Biochemist: The target is a DUF7674 domain-containing protein from Nocardioides, with this sequence: MTVEADLTNRLVSEASELKLLLDAHLEDQEGEILPYLFMGDVASWLDEQSRKQPERASAIARWLEGEFAEGDFDVRNLIDVGIVEMLPALPDGAPVLDLLGPELRARAEVAGLMS

The starting binder is a nanobody: EVQLVESGGGVVQPGGSLRLSCAASGFTFKYVNLYWYRQAAGIERELIASINYKGNTKYVDSVKGRFTISRDNSENTMYLQMNSLRAEDTGLYYCAAVDMANRNVSSRPGGLYWGQGTLVTVSS

Predicted complex (target, then binder):
Amino acid sequence: MTVEADLTNRLVSEASELKLLLDAHLEDQEGEILPYLFMGDVASWLDEQSRKQPERASAIARWLEGEFAEGDFDVRNLIDVGIVEMLPALPDGAPVLDLLGPELRARAEVAGLMS
Amino acid sequence: EVQLVESGGGVVQPGGSLRLSCAASGFTFKYVNLYWYRQAAGIERELIASINYKGNTKYVDSVKGRFTISRDNSENTMYLQMNSLRAEDTGLYYCAAVDMANRNVSSRPGGLYWGQGTLVTVSS
């Protein structure tokens, strides 16, 4: 199992709401996890949850911050490119971007989302 | 096997317009994040606009309101409409892509595929 597939499975375990997203992804991708595509769907889900259930969204954002801080290059790249770069920029992204911890907020700034 | 081919560059007077195209092959285009970069003489290549596979666009301040990035997934092509061109827009314009269907994006330098560039010259 790749590092990317492992992170995907651990994220879905942390947020069981994502199981439906993962099941749909597997159906669309003929039973394969394509981590960067799946994380794009996670980004959309997190953006939506930042408005609907902000405490839940904050908990997941904090979990992602921890994984990013402790992860190797592949884990960090998956979160950065797959999730952070896929988030909406300001002003539309204000709710979800406000939930990012310091390392992920720094990545969002590099991606041009905060200006 | 992946190819990105830019076209549409040329010489134009200040205030003029050009439309660049980037034709892509060798991946499933609908899962690709796409970028325009430009490089002026003596300057590092800079990102100027992007469009991700969900259709969201981003621009640097120097081109906002003047340039429009778009994509046509049925034609496997990205476009850059450049209006109100200025002398400082002169440079080589590169198409770049990240294949988000790749299982390991980080296995490539920067995760990017690059085109060869098309030259835009804005001169009075």

How does it sit on the target?

Structural biologist: All structures and binding outcomes here are computed predictions, not measurements. Numbering runs sequentially along each chain, without an antibody scheme.

In CDR1, Tyr31 rests on target Leu37 and hydrogen-bonds to target Gln29. In CDR2, Asn52, Tyr53 and Lys54 gather around target Met86, Lys54 forms a salt bridge with target Asp41, and Lys58 reaches target Glu85 and Leu113. In CDR3, Met100 and Val105 lie against target Tyr36, while Arg103 bonds to the backbone of target Ile33.

Biochemist: With that as the reference, what do the binder replacements Tyr53 to Gln and Val105 to Ile do?

Structural biologist: They give a predicted loss. Tyr53 covers target Leu37 and Met86 and bonds to the Leu37 backbone, whereas glutamine only grazes both residues. Ile105 still meets target Tyr36. Losing the ring is a plausible cause, but this design cannot separate the two replacements.

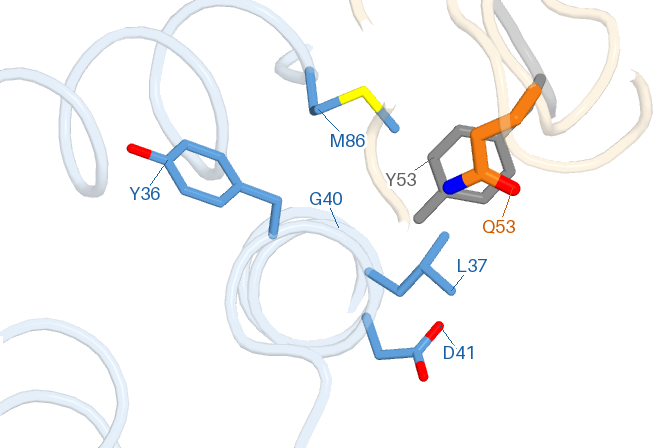
Binder Tyr53 to Gln, with the old side chain gray, the new one orange, and target residues, including Leu37 and Met86, blue. Here and below, any dashes link polar atoms that lie close in one sampled model; the text counts only contacts that most of the models share.

Biochemist: What about Lys58 to Arg?

Structural biologist: It is predicted to be tolerated, with about the same result. Arginine keeps the contacts with target Glu85 and Leu113 and adds a bond to the backbone of target Leu87, while other contacts come and go. The reference stays.

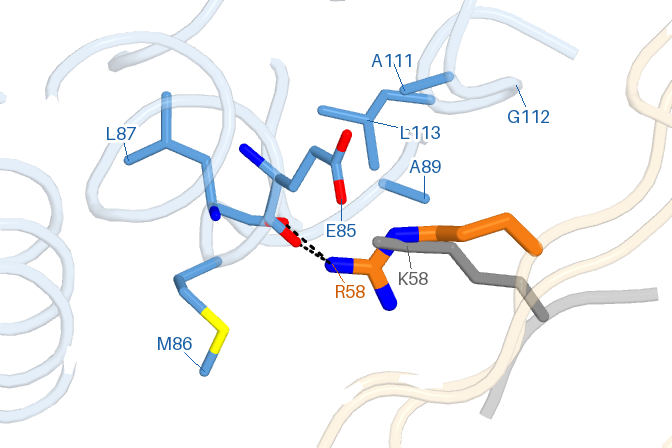
Binder Lys58 to Arg beside target Glu85, Leu87 and Leu113.

Biochemist: And Tyr31 to Phe, with Ala101 to Ser in CDR3?

Structural biologist: The pair is predicted to improve binding and becomes the reference. Phe31 gives up the hydrogen bond to target Gln29 but stays on target Leu37, and Ser101 settles against that leucine, which alanine only brushed. A closer fit there may explain the gain, though neither replacement can take the credit alone.

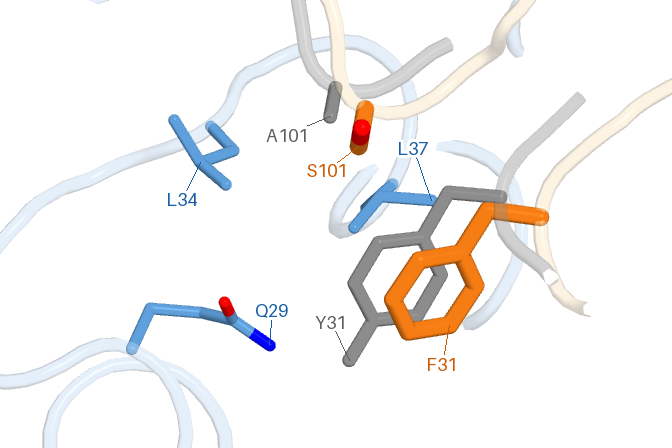
Binder Tyr31 to Phe and Ala101 to Ser, with target Gln29, Leu34 and Leu37.

Biochemist: How does Lys58 to Arg fare on this background?

Structural biologist: It scores about level with the reference and is not kept. Here lysine simply leans on target Leu113. Arginine also lies against target Ala111 and bonds to the target backbone at Glu85 and Ala111, so extra contacts need not bring a predicted gain.

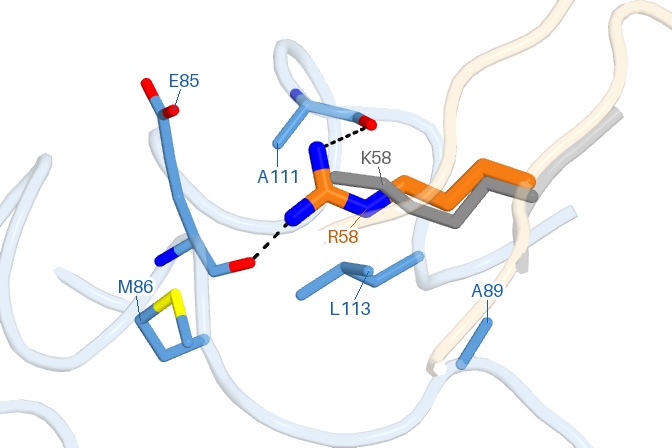
Binder Lys58 to Arg near target Glu85, Ala111 and Leu113.

Biochemist: What happens with Lys54 to Thr?

Structural biologist: That design is less likely to bind, by the model. Lysine stretches across target Gly40 and Met86 and pairs with target Asp41. Short, neutral threonine hardly reaches this surface, which probably accounts for the loss.

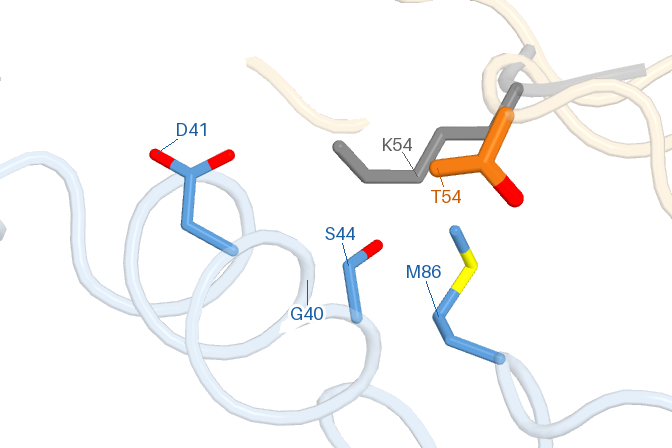
Binder Lys54 to Thr facing target Gly40, Asp41, Ser44 and Met86.

Biochemist: And Asn56 to Ser in CDR2, with Ser101 to Ala?

Structural biologist: This scores below the reference. Binder position 56 loses its faint contact with target Met86 and Pro88, and alanine sits more loosely by target Leu37. CDR3 also loses hydrogen bonds to target Asn77 and Glu85. That fits a useful role for Ser101 without proving it.

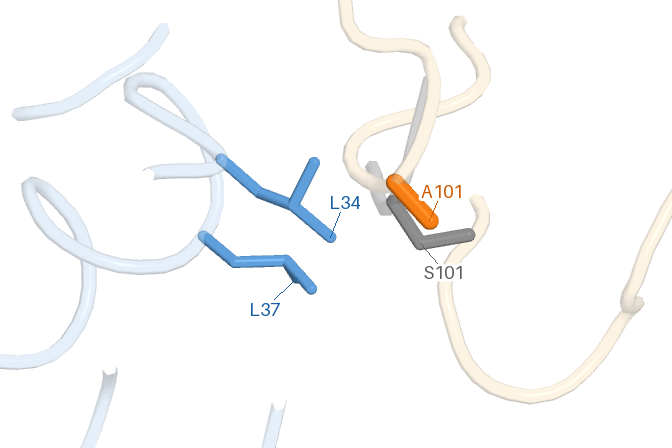
Binder Ser101 to Ala next to target Leu34 and Leu37.

Biochemist: What does Phe31 to Met do?

Structural biologist: It brings a large predicted loss. Methionine still touches target Leu37, but binder Ser101 slips off that leucine, and the binder's Val105 backbone loses its bond to target Asn77. I infer that a rigid ring supports this arrangement better than a flexible chain.

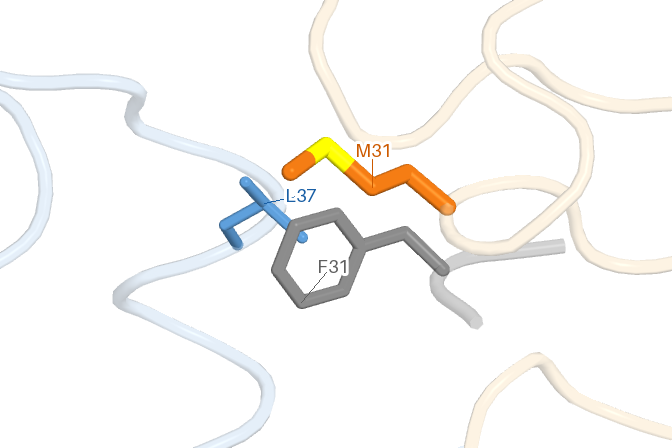
Binder Phe31 to Met against target Leu37.

Biochemist: How about Ser107 to Asp in CDR3?

Structural biologist: It is predicted to impair binding. Serine rests on target Val81 and hydrogen-bonds to target Glu85, while aspartate holds no lasting contact. Repulsion between the two carboxylates is a likely reason.

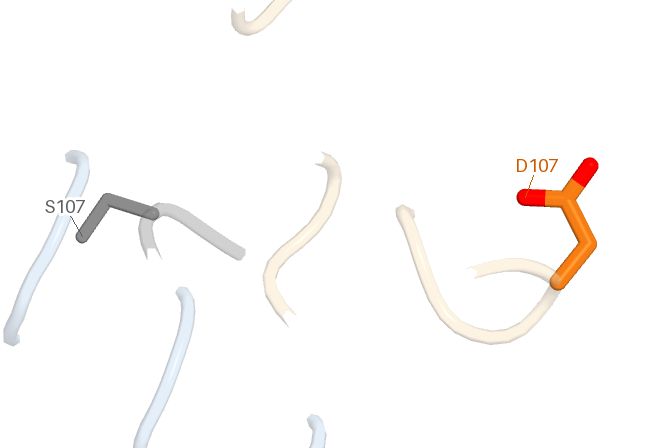
Binder Ser107 to Asp, with the old binder laid onto the new pose.

Biochemist: And Ser101 to Ile with Asn104 to Lys, both in CDR3?

Structural biologist: The design scores far below the reference. Despite its size, isoleucine only skims target Leu37, and Lys104 loses asparagine's light touch on target Glu4 and Tyr36. Neighbouring binder residues let go of target Leu34, Tyr36 and Asn77, suggesting that one or both replacements disturb the loop.

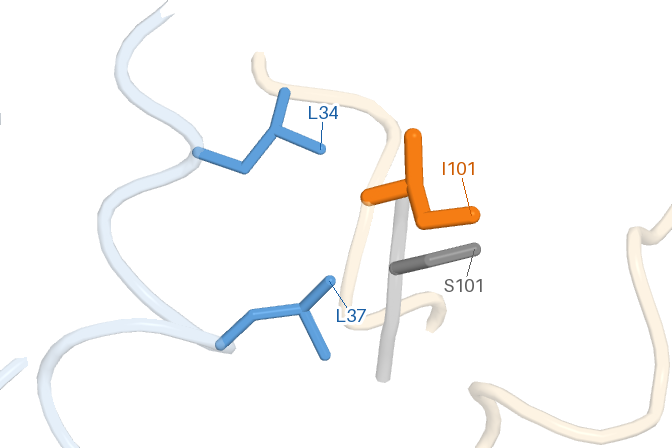
Binder Ser101 to Ile beside target Leu34 and Leu37.

Biochemist: What about Asn33 to His in CDR1 and Asn102 to Arg in CDR3?

Structural biologist: Together they are predicted to be very damaging. Before and after, position 33 only grazes target Met86 and position 102 target Tyr36, so their own contacts do not explain it. The effect may be indirect, since CDR3 loses packing against target Leu34 and Leu37.

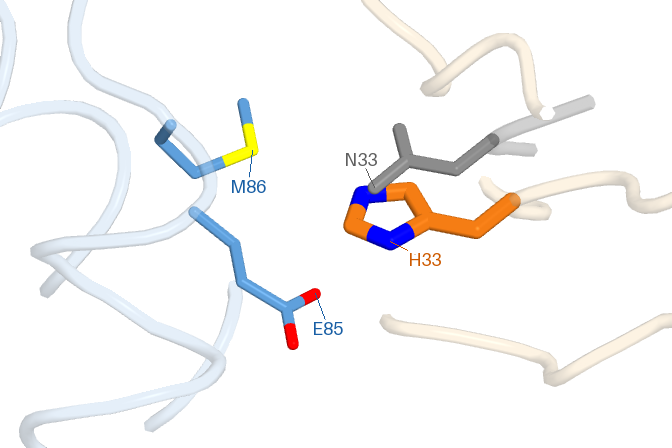
Binder Asn33 to His near target Glu85 and Met86.

Biochemist: What comes of Met100 to Pro?

Structural biologist: By the model, it is far less likely to bind. Methionine lies against target Tyr36, but the proline design cannot be placed reliably on the target. Proline removes a long nonpolar side chain and the backbone NH, and restricts the loop's shape. Any of these could matter.

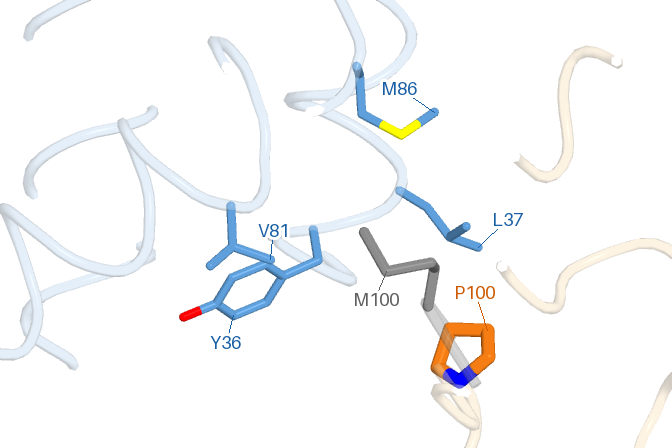
Binder Met100 to Pro laid onto the earlier pose, with target Tyr36, Leu37, Val81 and Met86.

Biochemist: And Asn52 to Lys with Arg103 to Trp?

Structural biologist: The predicted loss is large. Lys52 keeps target Met86 and also touches target Glu85. Arg103 had a salt bridge to target Glu32, a bond to the target's Ile33 backbone and contact with target Leu34, all of which tryptophan trades for target Thr2. That exchange looks costly, though Lys52 may contribute.

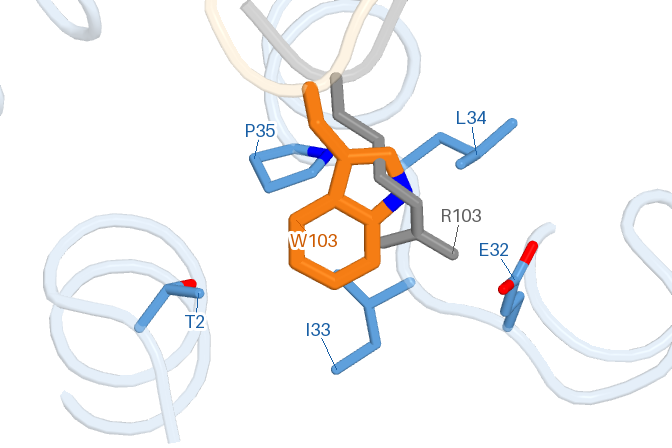
Binder Arg103 to Trp with target Thr2, Glu32, Ile33 and Leu34.

Biochemist: What does Leu112 to Arg in CDR3 do?

Structural biologist: It is predicted to be advantageous, and this design becomes the reference. Leucine had no stable target contact, whereas arginine forms a salt bridge with target Glu85. The pose shifts, bringing binder Tyr35 onto that glutamate and framework Leu47 onto target Ala111. Some contacts with target Leu37, Gly40 and Asn77 go, including that of binder Ser101, but the new charge pair and pose seem to outweigh them.

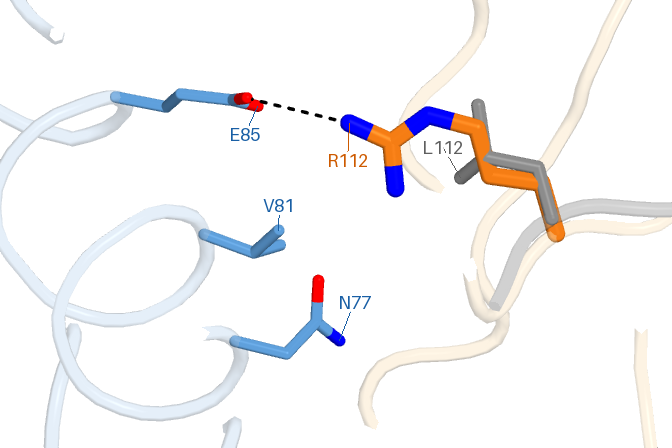
Binder Leu112 to Arg, with the old binder laid onto the new pose, near target Asn77, Val81 and Glu85.

Biochemist: How about Tyr35 to Arg in CDR1, with Val105 to Glu?

Structural biologist: This scores far below the new reference. Arg35 makes a salt bridge with target Glu85 in place of tyrosine's hydrogen bond and packing, while Glu105 leaves target Tyr36. Contacts with target Val81 and Ser115 are lost too. The added salt bridge apparently cannot make up for all this.

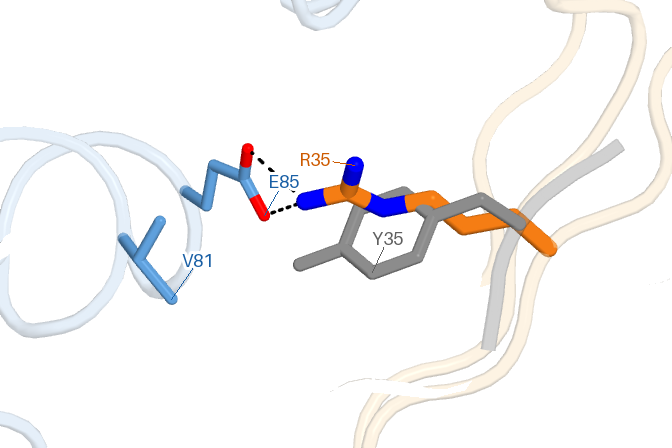
Binder Tyr35 to Arg beside target Val81 and Glu85.

Biochemist: And Asn33 to Asp with Lys54 to Asn?

Structural biologist: They are predicted to impair binding severely. In the reference, Asn33 brushes target Val81 and Met86, and Lys54 rests on that methionine. The variant has no dependable pose, so its contacts cannot tell us why. Both replacements make the binder more negative, which may suit this acidic site poorly.

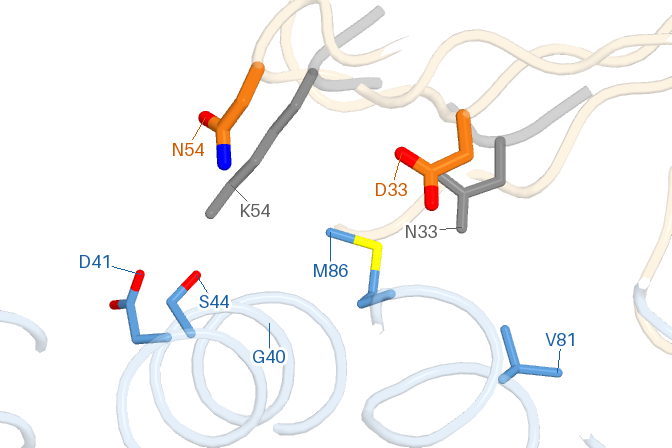
Binder Lys54 to Asn and Asn33 to Asp, with target Asp41, Val81 and Met86.

Biochemist: What about Val105 to Ile alone?

Structural biologist: It gives a predicted loss. Both side chains meet target Tyr36, but binder Val98 loses target Val81. Perhaps the extra bulk nudges CDR3 out of place.

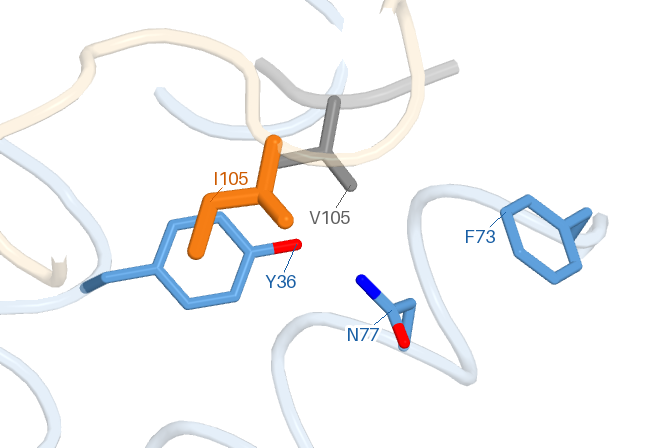
Binder Val105 to Ile near target Tyr36, Phe73 and Asn77.

Biochemist: Which design is best overall?

Structural biologist: The one carrying Tyr31 to Phe, Ala101 to Ser and Leu112 to Arg. It scores far above the start and has a confidently predicted interface. Its sequence is: EVQLVESGGGVVQPGGSLRLSCAASGFTFKFVNLYWYRQAAGIERELIASINYKGNTKYVDSVKGRFTISRDNSENTMYLQMNSLRAEDTGLYYCAAVDMSNRNVSSRPGGRYWGQGTLVTVSS

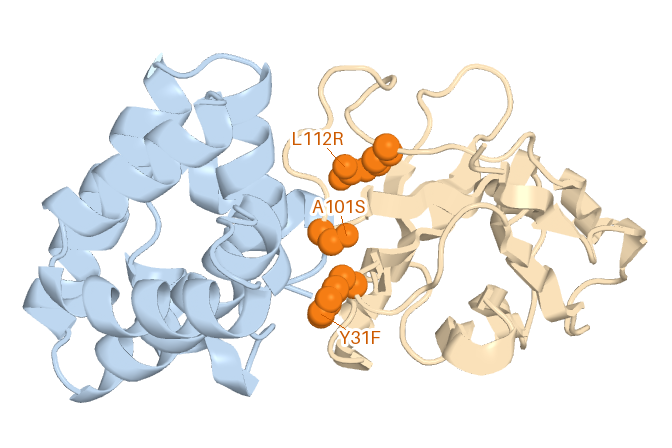
The final complex, with the target pale blue, the binder pale orange, and side chains that differ from the start as orange spheres.

Biochemist: So what does this target want from a binder?

Structural biologist: The predictions favor covering the target's nonpolar Tyr36, Leu37, Val81 and Met86 while pairing with the surrounding acids. On the binder, that means aromatic rings at 31 and 53, methionine at 100, valine at 105, a long lysine at 54 and probably a small serine at 101. Binder Arg103 pairs with target Glu32, and binder Arg112 and Tyr35 share target Glu85. Binder position 58 accepts lysine or arginine.

They disfavor proline at binder position 100, methionine at 31, threonine at 54, extra bulk at 105 and an acid at 107. The preferences at 35, 53, 101 and 103 are less certain because they rest on paired replacements, as does the case for leaving the binder's lightly contacting asparagines alone.